# Substitutions in a nanobody directed at FliT

Target, flagellar protein FliT from Microvirga: MTETTFENAVDEMLGRLDPIMLVIQQGGGEAALYSLQQQLIELMGLIERNPGIEAATGDLYAAAEALVIDRAASLQPMARKLRLLVEAHQRFRNQLSAARPLKPGHKGVWLHGNLRFAA

Starting nanobody (VHH): DVQLVESGGGLVQPGGSLRLSCAASGRGFSIRRMGWFRQAPGKEREFVVAIIGSRTFYDAVSLEGRFTISRDNAKNTVYLQINSLRPEDTAVYYCASGRPFTPPLGFGPDDFDYWGQGTLVTVSS

Computed backbone of the complex, before any changes:
């Protein structure tokens, strides 16, 4: 994948991911979490394995999940969880700036050993 | 809490096919990571295949395309279709469930939180 093609693919996926993050912030439930999972999986399939990006991905999803669960349970720490989600989103975007494209024969986030994505 | 119940194991001939099922309880099935592991006698439990959302993850070399995971969110059930069965596929097959994206991002037994009791698959002539 050329650098320009890679950058375009990442920008396209961020363009799909960012609205999902807004839906979650604005009251979205499990369907929005499912959409977030799908976009994170697709994005992680394009990049070379990177521990910083993996940690940021985990933090992002955990923050989104916690917010959705607390809202469903009518718990009250929403402002803090909203702030944590926004911060996790920004850290995730920042970590992606260091992402490198997955090359044939190189290890991706989900290509550990002989593991492969399948549709 | 999540409870997982596998079914569909049995005795099959080499070259045959088998479909395992895993019925899951609890909320949030559609957003959980679901996977299949197997454990042959005298061996450690090993990863077979997993699904996160609509994406599947498997060891393409080891499995040679013979194992297919699928999920039915309306029925809270995950399936494992096993084709072209070989004697070395004989094992207890376990369904597992966990959260996606928990670091470290991997498919080892420690990356899954809940386990079924297993269903025995025996492949013999």
């Amino acid at each position: 994948m050329t650098e320009t093609t890679f950058e375009n693919a990442v920008d396209e996926m961020l363009g799909r991911l960012d609205p999902i993050m807004l839906v979650i912030q604005q009251g979205g439930g499990e369907a929005a979490l499912y959409s977030l999972q799908q976009q994170l999986i697709e994005l992680m399939g394009l990049i070379e394995r990177n521990p910083g990006i993996e940690a940021a991905t985990g933090d992002l999803y955990a923050a989104a999940e916690a917010l959705v669960i607390d809202r469903a349970a009518s718990l009250q720490p929403m402002a803090r969880k909203l702030r944590l989600l926004v911060e996790a989103h920004q850290r995730f975007r920042n970590q992606l700036s260091a992402a490198r494209p997955l090359k044939p024969g190189h290890k991706g986030v989900w290509l550990h050993g002989n593991l492969r994505f399948a549709a | 809490d999540v409870q997982l119940v596998e079914s569909g194991g049995g005795l099959v001939q080499p070259g045959g096919s088998l479909r395992l099922s895993c019925a899951a309880s609890g909320r949030g099935f559609s957003i959980r990571r679901m996977g299949w592991f197997r454990q042959a006698p005298g061996k450690e439990r090993e990863f077979v295949v997993a699904i996160i959302g609509s994406r599947t993850f498997y060891d393409a070399v080891s499995l040679e395309g013979r194992f297919t995971i699928s999920r039915d969110n309306a029925k809270n059930t995950v399936y494992l279709q096993i084709n072209s069965l070989r004697p070395e596929d004989t094992a207890v097959y376990y369904c597992a469930s966990g959260r996606p994206f928990t670091p470290p991002l991997g498919f080892g037994p420690d990356d899954f939180d809940y386990w079924g009791q297993g269903t025995l698959v025996t492949v013999s002539s």

The site combines a helical face of FliT, including Tyr34, Gln37, Ile41 and Tyr61, with a C-terminal loop and strand running from Trp110 to Ala118. Numbering is sequential along each chain, without antibody conventions, and substitutions always belong to the binder. All structures and outcomes are computed, and none is a laboratory measurement.

## The helical face and its margins

The substitution p.Gly53Phe replaces a CDR2 glycine that grazes target Tyr34, Gln37 and Gln38. The model predicts a weaker interface. The ring rests on Tyr34, but binder Ser54 loses its hydrogen bonds to Tyr34 and Gln38, suggesting that the bulk displaces this turn. Glycine stays.

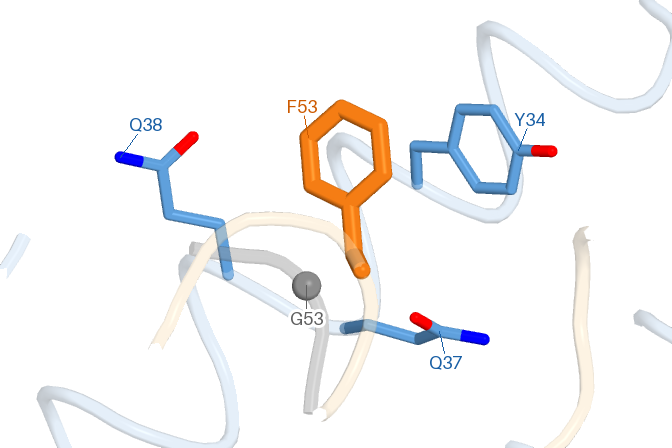
The p.Gly53Phe site with target Tyr34, Gln37 and Gln38; in close-ups the old side chain is gray, the new one orange and the target blue. Only one of the repeated predictions is pictured each time, with dashes for its possible hydrogen bonds; the text follows the consensus of the predictions, so the two can differ.

In CDR1, p.Ile31Val shortens a residue that contacts target Glu30, Leu33 and Tyr34 and hydrogen-bonds to Gln37 through its backbone. Predicted affinity increases, and this mutant becomes the best design so far. Valine gives up Glu30 but adds a backbone hydrogen bond to target Tyr61, perhaps because the smaller side chain lets the loop settle closer.

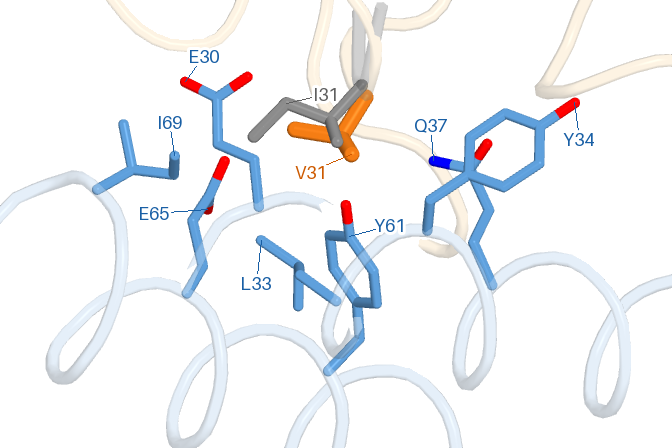
The p.Ile31Val site with target Leu33, Tyr34, Gln37 and Tyr61.

In p.Arg27Tyr/p.Gly28Lys/p.Tyr58Trp, the original arginine brushes target Ile69, the glycine backbone bonds to Glu30, and the CDR2 tyrosine lies against Arg116, pairing with its backbone. This mutant is predicted to bind less strongly than the best design so far and is dropped. Tyr27 meets Ile69 and Trp58 adds Phe117 and Ala118, while Lys28 loses the Glu30 bond. The added packing evidently does not suffice, although no single substitution can be blamed.

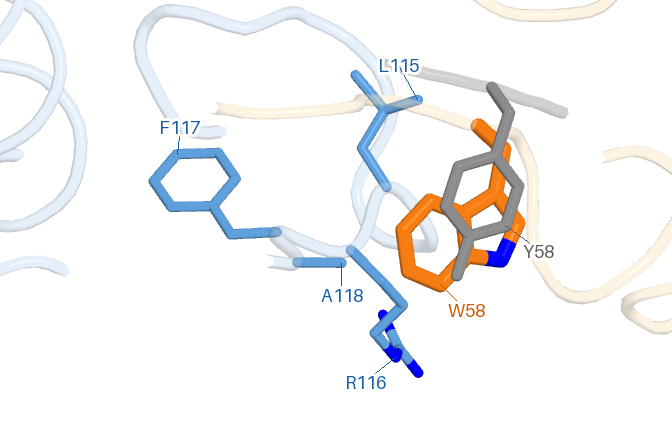
The p.Tyr58Trp site with target Arg116, Phe117 and Ala118.

## Around target Trp110

The substitution p.Phe57Thr removes a CDR2 ring lying against target Trp110 and Phe117. The model predicts a greatly weakened interface, so phenylalanine stays. No reliable binding arrangement emerges; threonine is probably too small and polar for this hydrophobic patch.

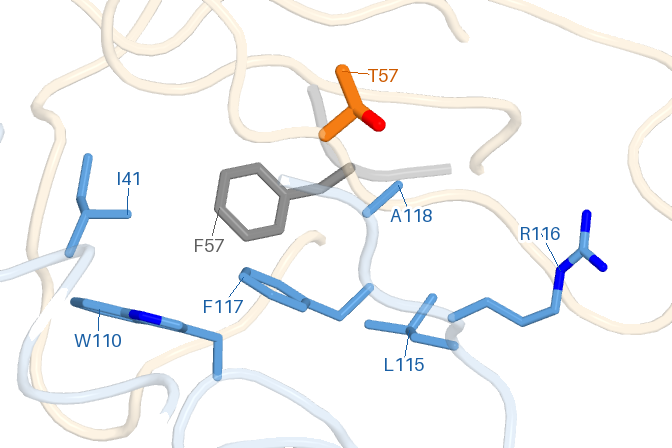
The p.Phe57Thr site with target Trp110 and Phe117.

The mutant p.Ser30Thr/p.Phe57Trp/p.Phe101Trp alters that same ring, a CDR1 serine hydrogen-bonded to target Glu30, and a CDR3 ring surrounded by target Gln37, Leu40, Ile41, Thr57, Tyr61 and Trp110. Expected affinity falls sharply, and none is kept. The model cannot place the binder with confidence. Two larger rings may overcrowd the area, but their effects are not separable from the threonine's.

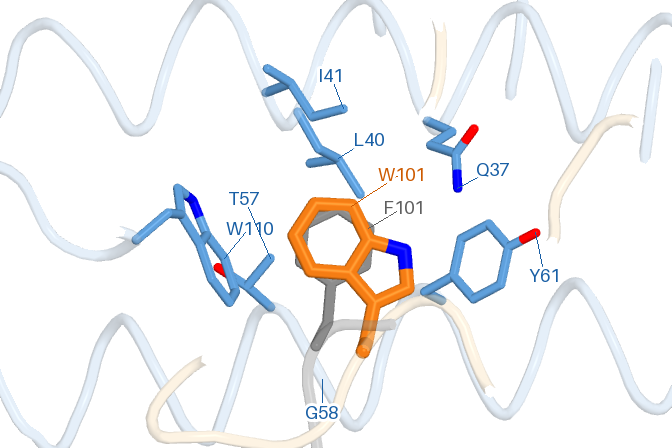
The p.Phe101Trp site with target Gln37, Leu40, Ile41, Tyr61 and Trp110.

## CDR1 beside target Glu30

With p.Gly28Ala, a methyl group is added where the binder backbone bonds to target Glu30. Predicted binding is about as strong as before, and glycine is retained. Alanine only skims Glu30, and the binder's Val31 bond to Tyr61 and Leu105 contact with Met44 disappear, so these interactions seem dispensable.

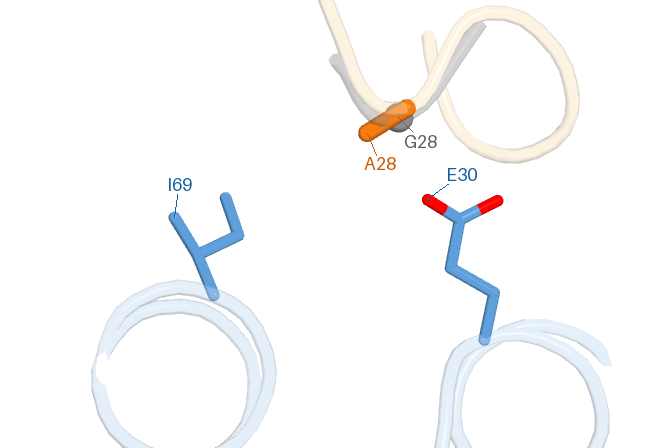
The p.Gly28Ala site with target Glu30 and Ile69.

The substitution p.Ser30Ala removes the hydroxyl that bonds to target Glu30. The modelled interface weakens, so serine stays. Alanine merely grazes target Tyr34 and Gln37. The same Val31 and Leu105 contacts vanish as with p.Gly28Ala, which leaves the missing hydroxyl as the likely cause.

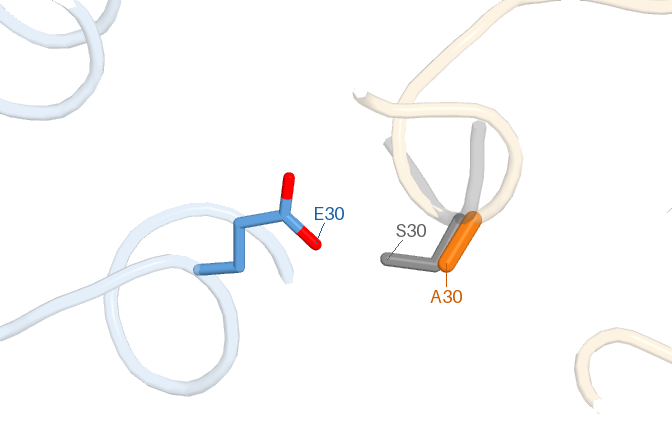
The p.Ser30Ala site with target Glu30.

In p.Gly28Trp, a large ring replaces the glycine bonded to target Glu30. Computed affinity increases, making this the best design so far. Tryptophan spreads over target Glu30, Val68, Ile69 and Ala72. Covering this mostly nonpolar patch, beyond alanine's reach, plausibly outweighs the backbone bonds lost at binder positions 28, 31 and 53.

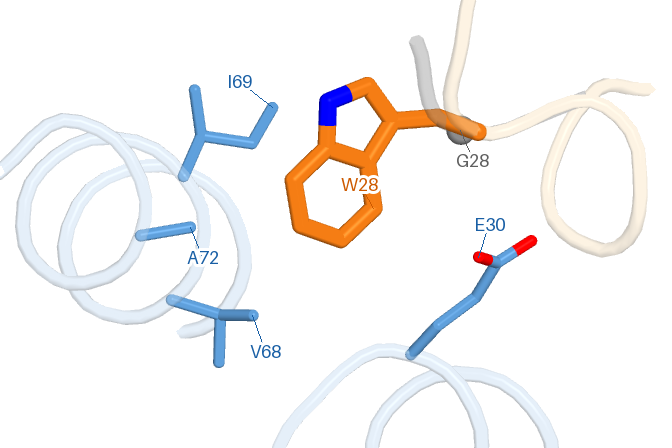
The p.Gly28Trp site with target Glu30, Val68, Ile69 and Ala72.

## Around target Gln37

The substitution p.Phe101Tyr adds a hydroxyl to the CDR3 ring enclosed by target Gln37, Leu40, Ile41, Thr57, Tyr61 and Trp110. The mutant is predicted to bind less strongly and is dropped. Tyrosine bonds to the Gln37 backbone but leaves Trp110, and binder Thr56 loses a bond to Ala118. The new hydrogen bond may not repay the cost of burying a polar group.

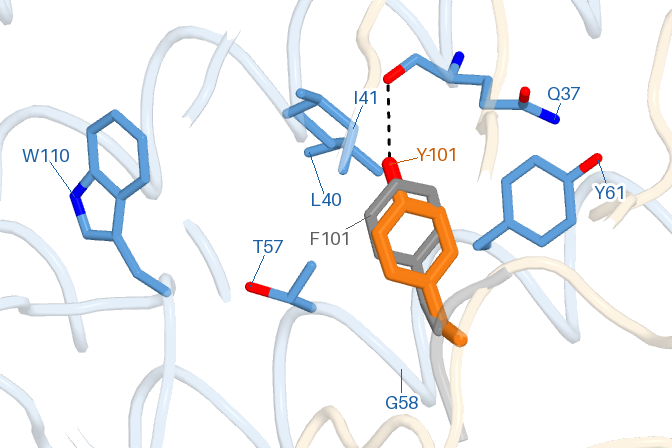
The p.Phe101Tyr site with target Gln37, Leu40, Ile41, Tyr61 and Trp110.

The mutant p.Ser30Asn/p.Phe57Leu/p.Phe101Ile replaces the serine bonded to target Glu30, the ring on Trp110 and Phe117, and the ring in that pocket. The model predicts a weaker interface, and none is kept. Asn30 touches Glu30 without hydrogen bonding, Leu57 trades Trp110 for Leu115, and Ile101 no longer reaches target Leu40, Ile41 or Thr57. Lost bonds and an underfilled pocket could both contribute.

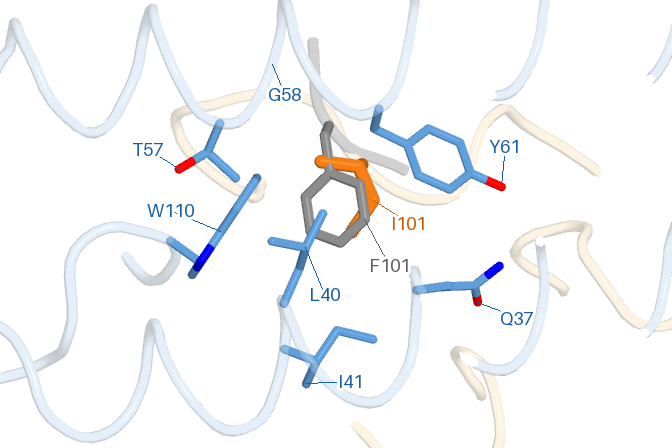
The p.Phe101Ile site with target Gln37, Leu40, Ile41, Tyr61 and Trp110.

Within CDR1, p.Phe29Leu/p.Val31Pro/p.Arg33Glu changes a phenylalanine that brushes target Glu30, a valine that contacts Leu33 and Tyr34 and bonds to Gln37, and an arginine with no stable target partner. Predicted affinity drops steeply, and the mutant is discarded. No dependable complex is obtained. Proline lacks a backbone NH and could disrupt the Gln37 bond, though the other substitutions might also distort the loop.

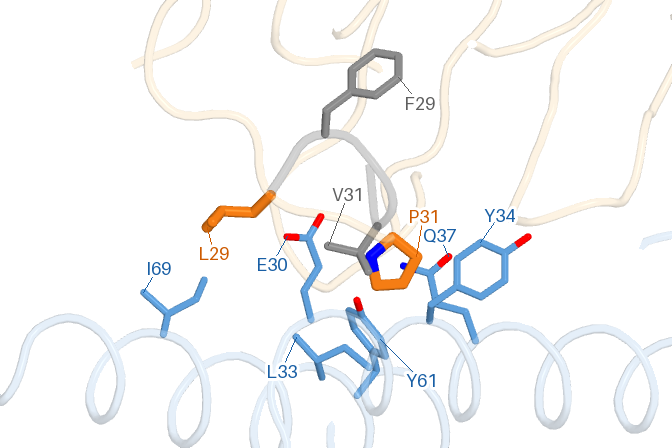
The p.Val31Pro and p.Phe29Leu sites, laid onto the earlier design's pose, with target Glu30, Leu33, Tyr34 and Gln37.

## The target's C-terminal loop and strand

In CDR3, p.Pro104Gly replaces a proline in faint contact with target Arg49 and Glu54. The mutant is expected to bind about as strongly as the best design so far, and proline stays. Glycine makes the same marginal contacts, so flexibility alone appears to add nothing.

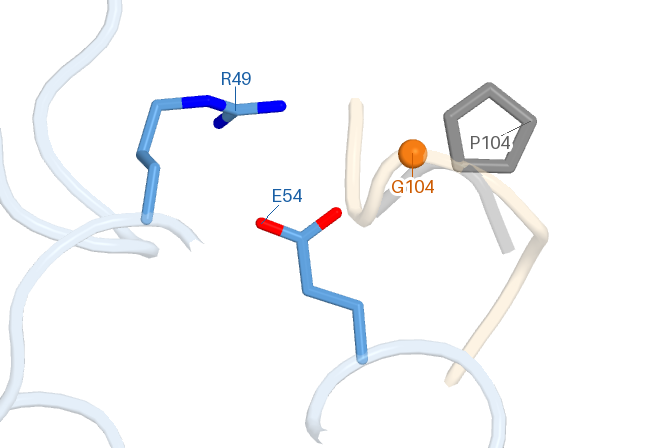
The p.Pro104Gly site with target Arg49 and Glu54.

The mutant p.Phe57Ile/p.Pro104Gly/p.Gly106Arg repeats that substitution while replacing the ring on target Trp110 and Phe117 and a CDR3 glycine with no lasting contact. The modelled interface strengthens, and all three are carried forward. Ile57 nestles among target Leu111, Leu115 and Phe117, the Gly104 backbone bonds to Glu54 and His112, and Arg106 leans on His112. Since Gly104 alone is neutral, the gain probably needs one or both of the others, perhaps through a closer fit to the target loop.

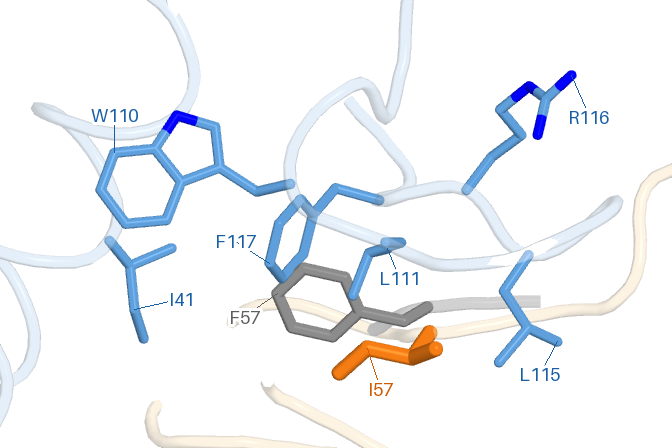
The p.Phe57Ile site with target Trp110, Leu111, Leu115 and Phe117.

The substitution p.Ile57Leu moves the branch point of the side chain touching target Leu111, Leu115 and Phe117. Predicted affinity decreases greatly, so isoleucine stays. Leucine keeps only Leu111, while binder Gly104 and Arg106 lose His112 and Phe107 loses Leu115. Because the residues are isomers, shape probably matters here as well as hydrophobicity.

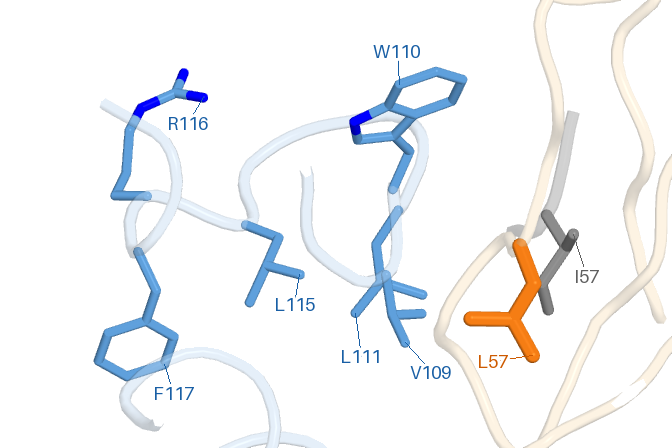
The p.Ile57Leu site with target Leu111, Leu115 and Phe117.

In p.Ser30His/p.Thr56Ser/p.Tyr58Phe, the original serine bonds to target Glu30, while the two CDR2 residues pair with the backbone of Ala118 and Arg116, respectively. The mutant is predicted to bind far less strongly and is dropped. His30 still bonds to Glu30, but Ser56 now meets Ile41 and Phe58 meets Trp110. Both backbone pairings disappear, as do binder Ser54's bonds to Gln38. CDR2 seems to have lost its alignment with the strand, though the responsible substitution is unresolved.

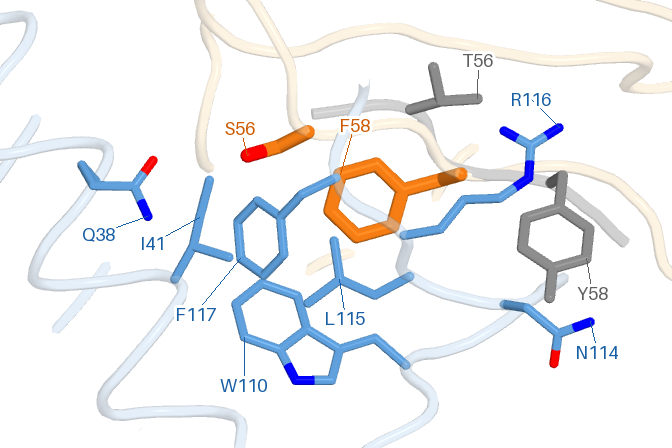
The p.Tyr58Phe and p.Thr56Ser sites, with the old binder laid onto the new pose, beside target Ile41, Trp110 and Arg116.

## The whole interface

The best design overall carries p.Gly28Trp/p.Ile31Val/p.Phe57Ile/p.Pro104Gly/p.Gly106Arg. Its interface is modelled with confidence, and it is predicted to bind far more strongly than the starting nanobody.

Final nanobody: DVQLVESGGGLVQPGGSLRLSCAASGRWFSVRRMGWFRQAPGKEREFVVAIIGSRTIYDAVSLEGRFTISRDNAKNTVYLQINSLRPEDTAVYYCASGRPFTPGLRFGPDDFDYWGQGTLVTVSS

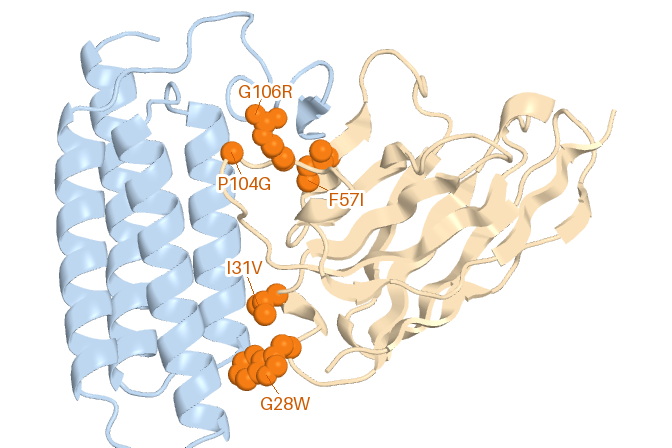
The final complex, with FliT pale blue, the binder pale orange and side chains that differ from the start as orange spheres.

On the helices, the predictions favor a large aromatic at binder position 28, over target Val68, Ile69 and Ala72, with serine at 30 for hydrogen bonding and compact valine at 31. They favor glycine at 53 and phenylalanine at 101, in the pocket lined by target Leu40, Ile41 and Tyr61. Binder Arg55 and Arg99 form salt bridges with target Glu42 and Glu65, although neither is varied.

At the target's C-terminal segment, they favor hydrophobic Ile57 in combination with Gly104 and Arg106, with binder Thr56 and Tyr58 maintaining the backbone pairing. They disfavor bulk at 53, loss of the hydroxyl at 30, an added hydroxyl at 101, threonine or leucine at 57, and changes that pull CDR2 off the strand.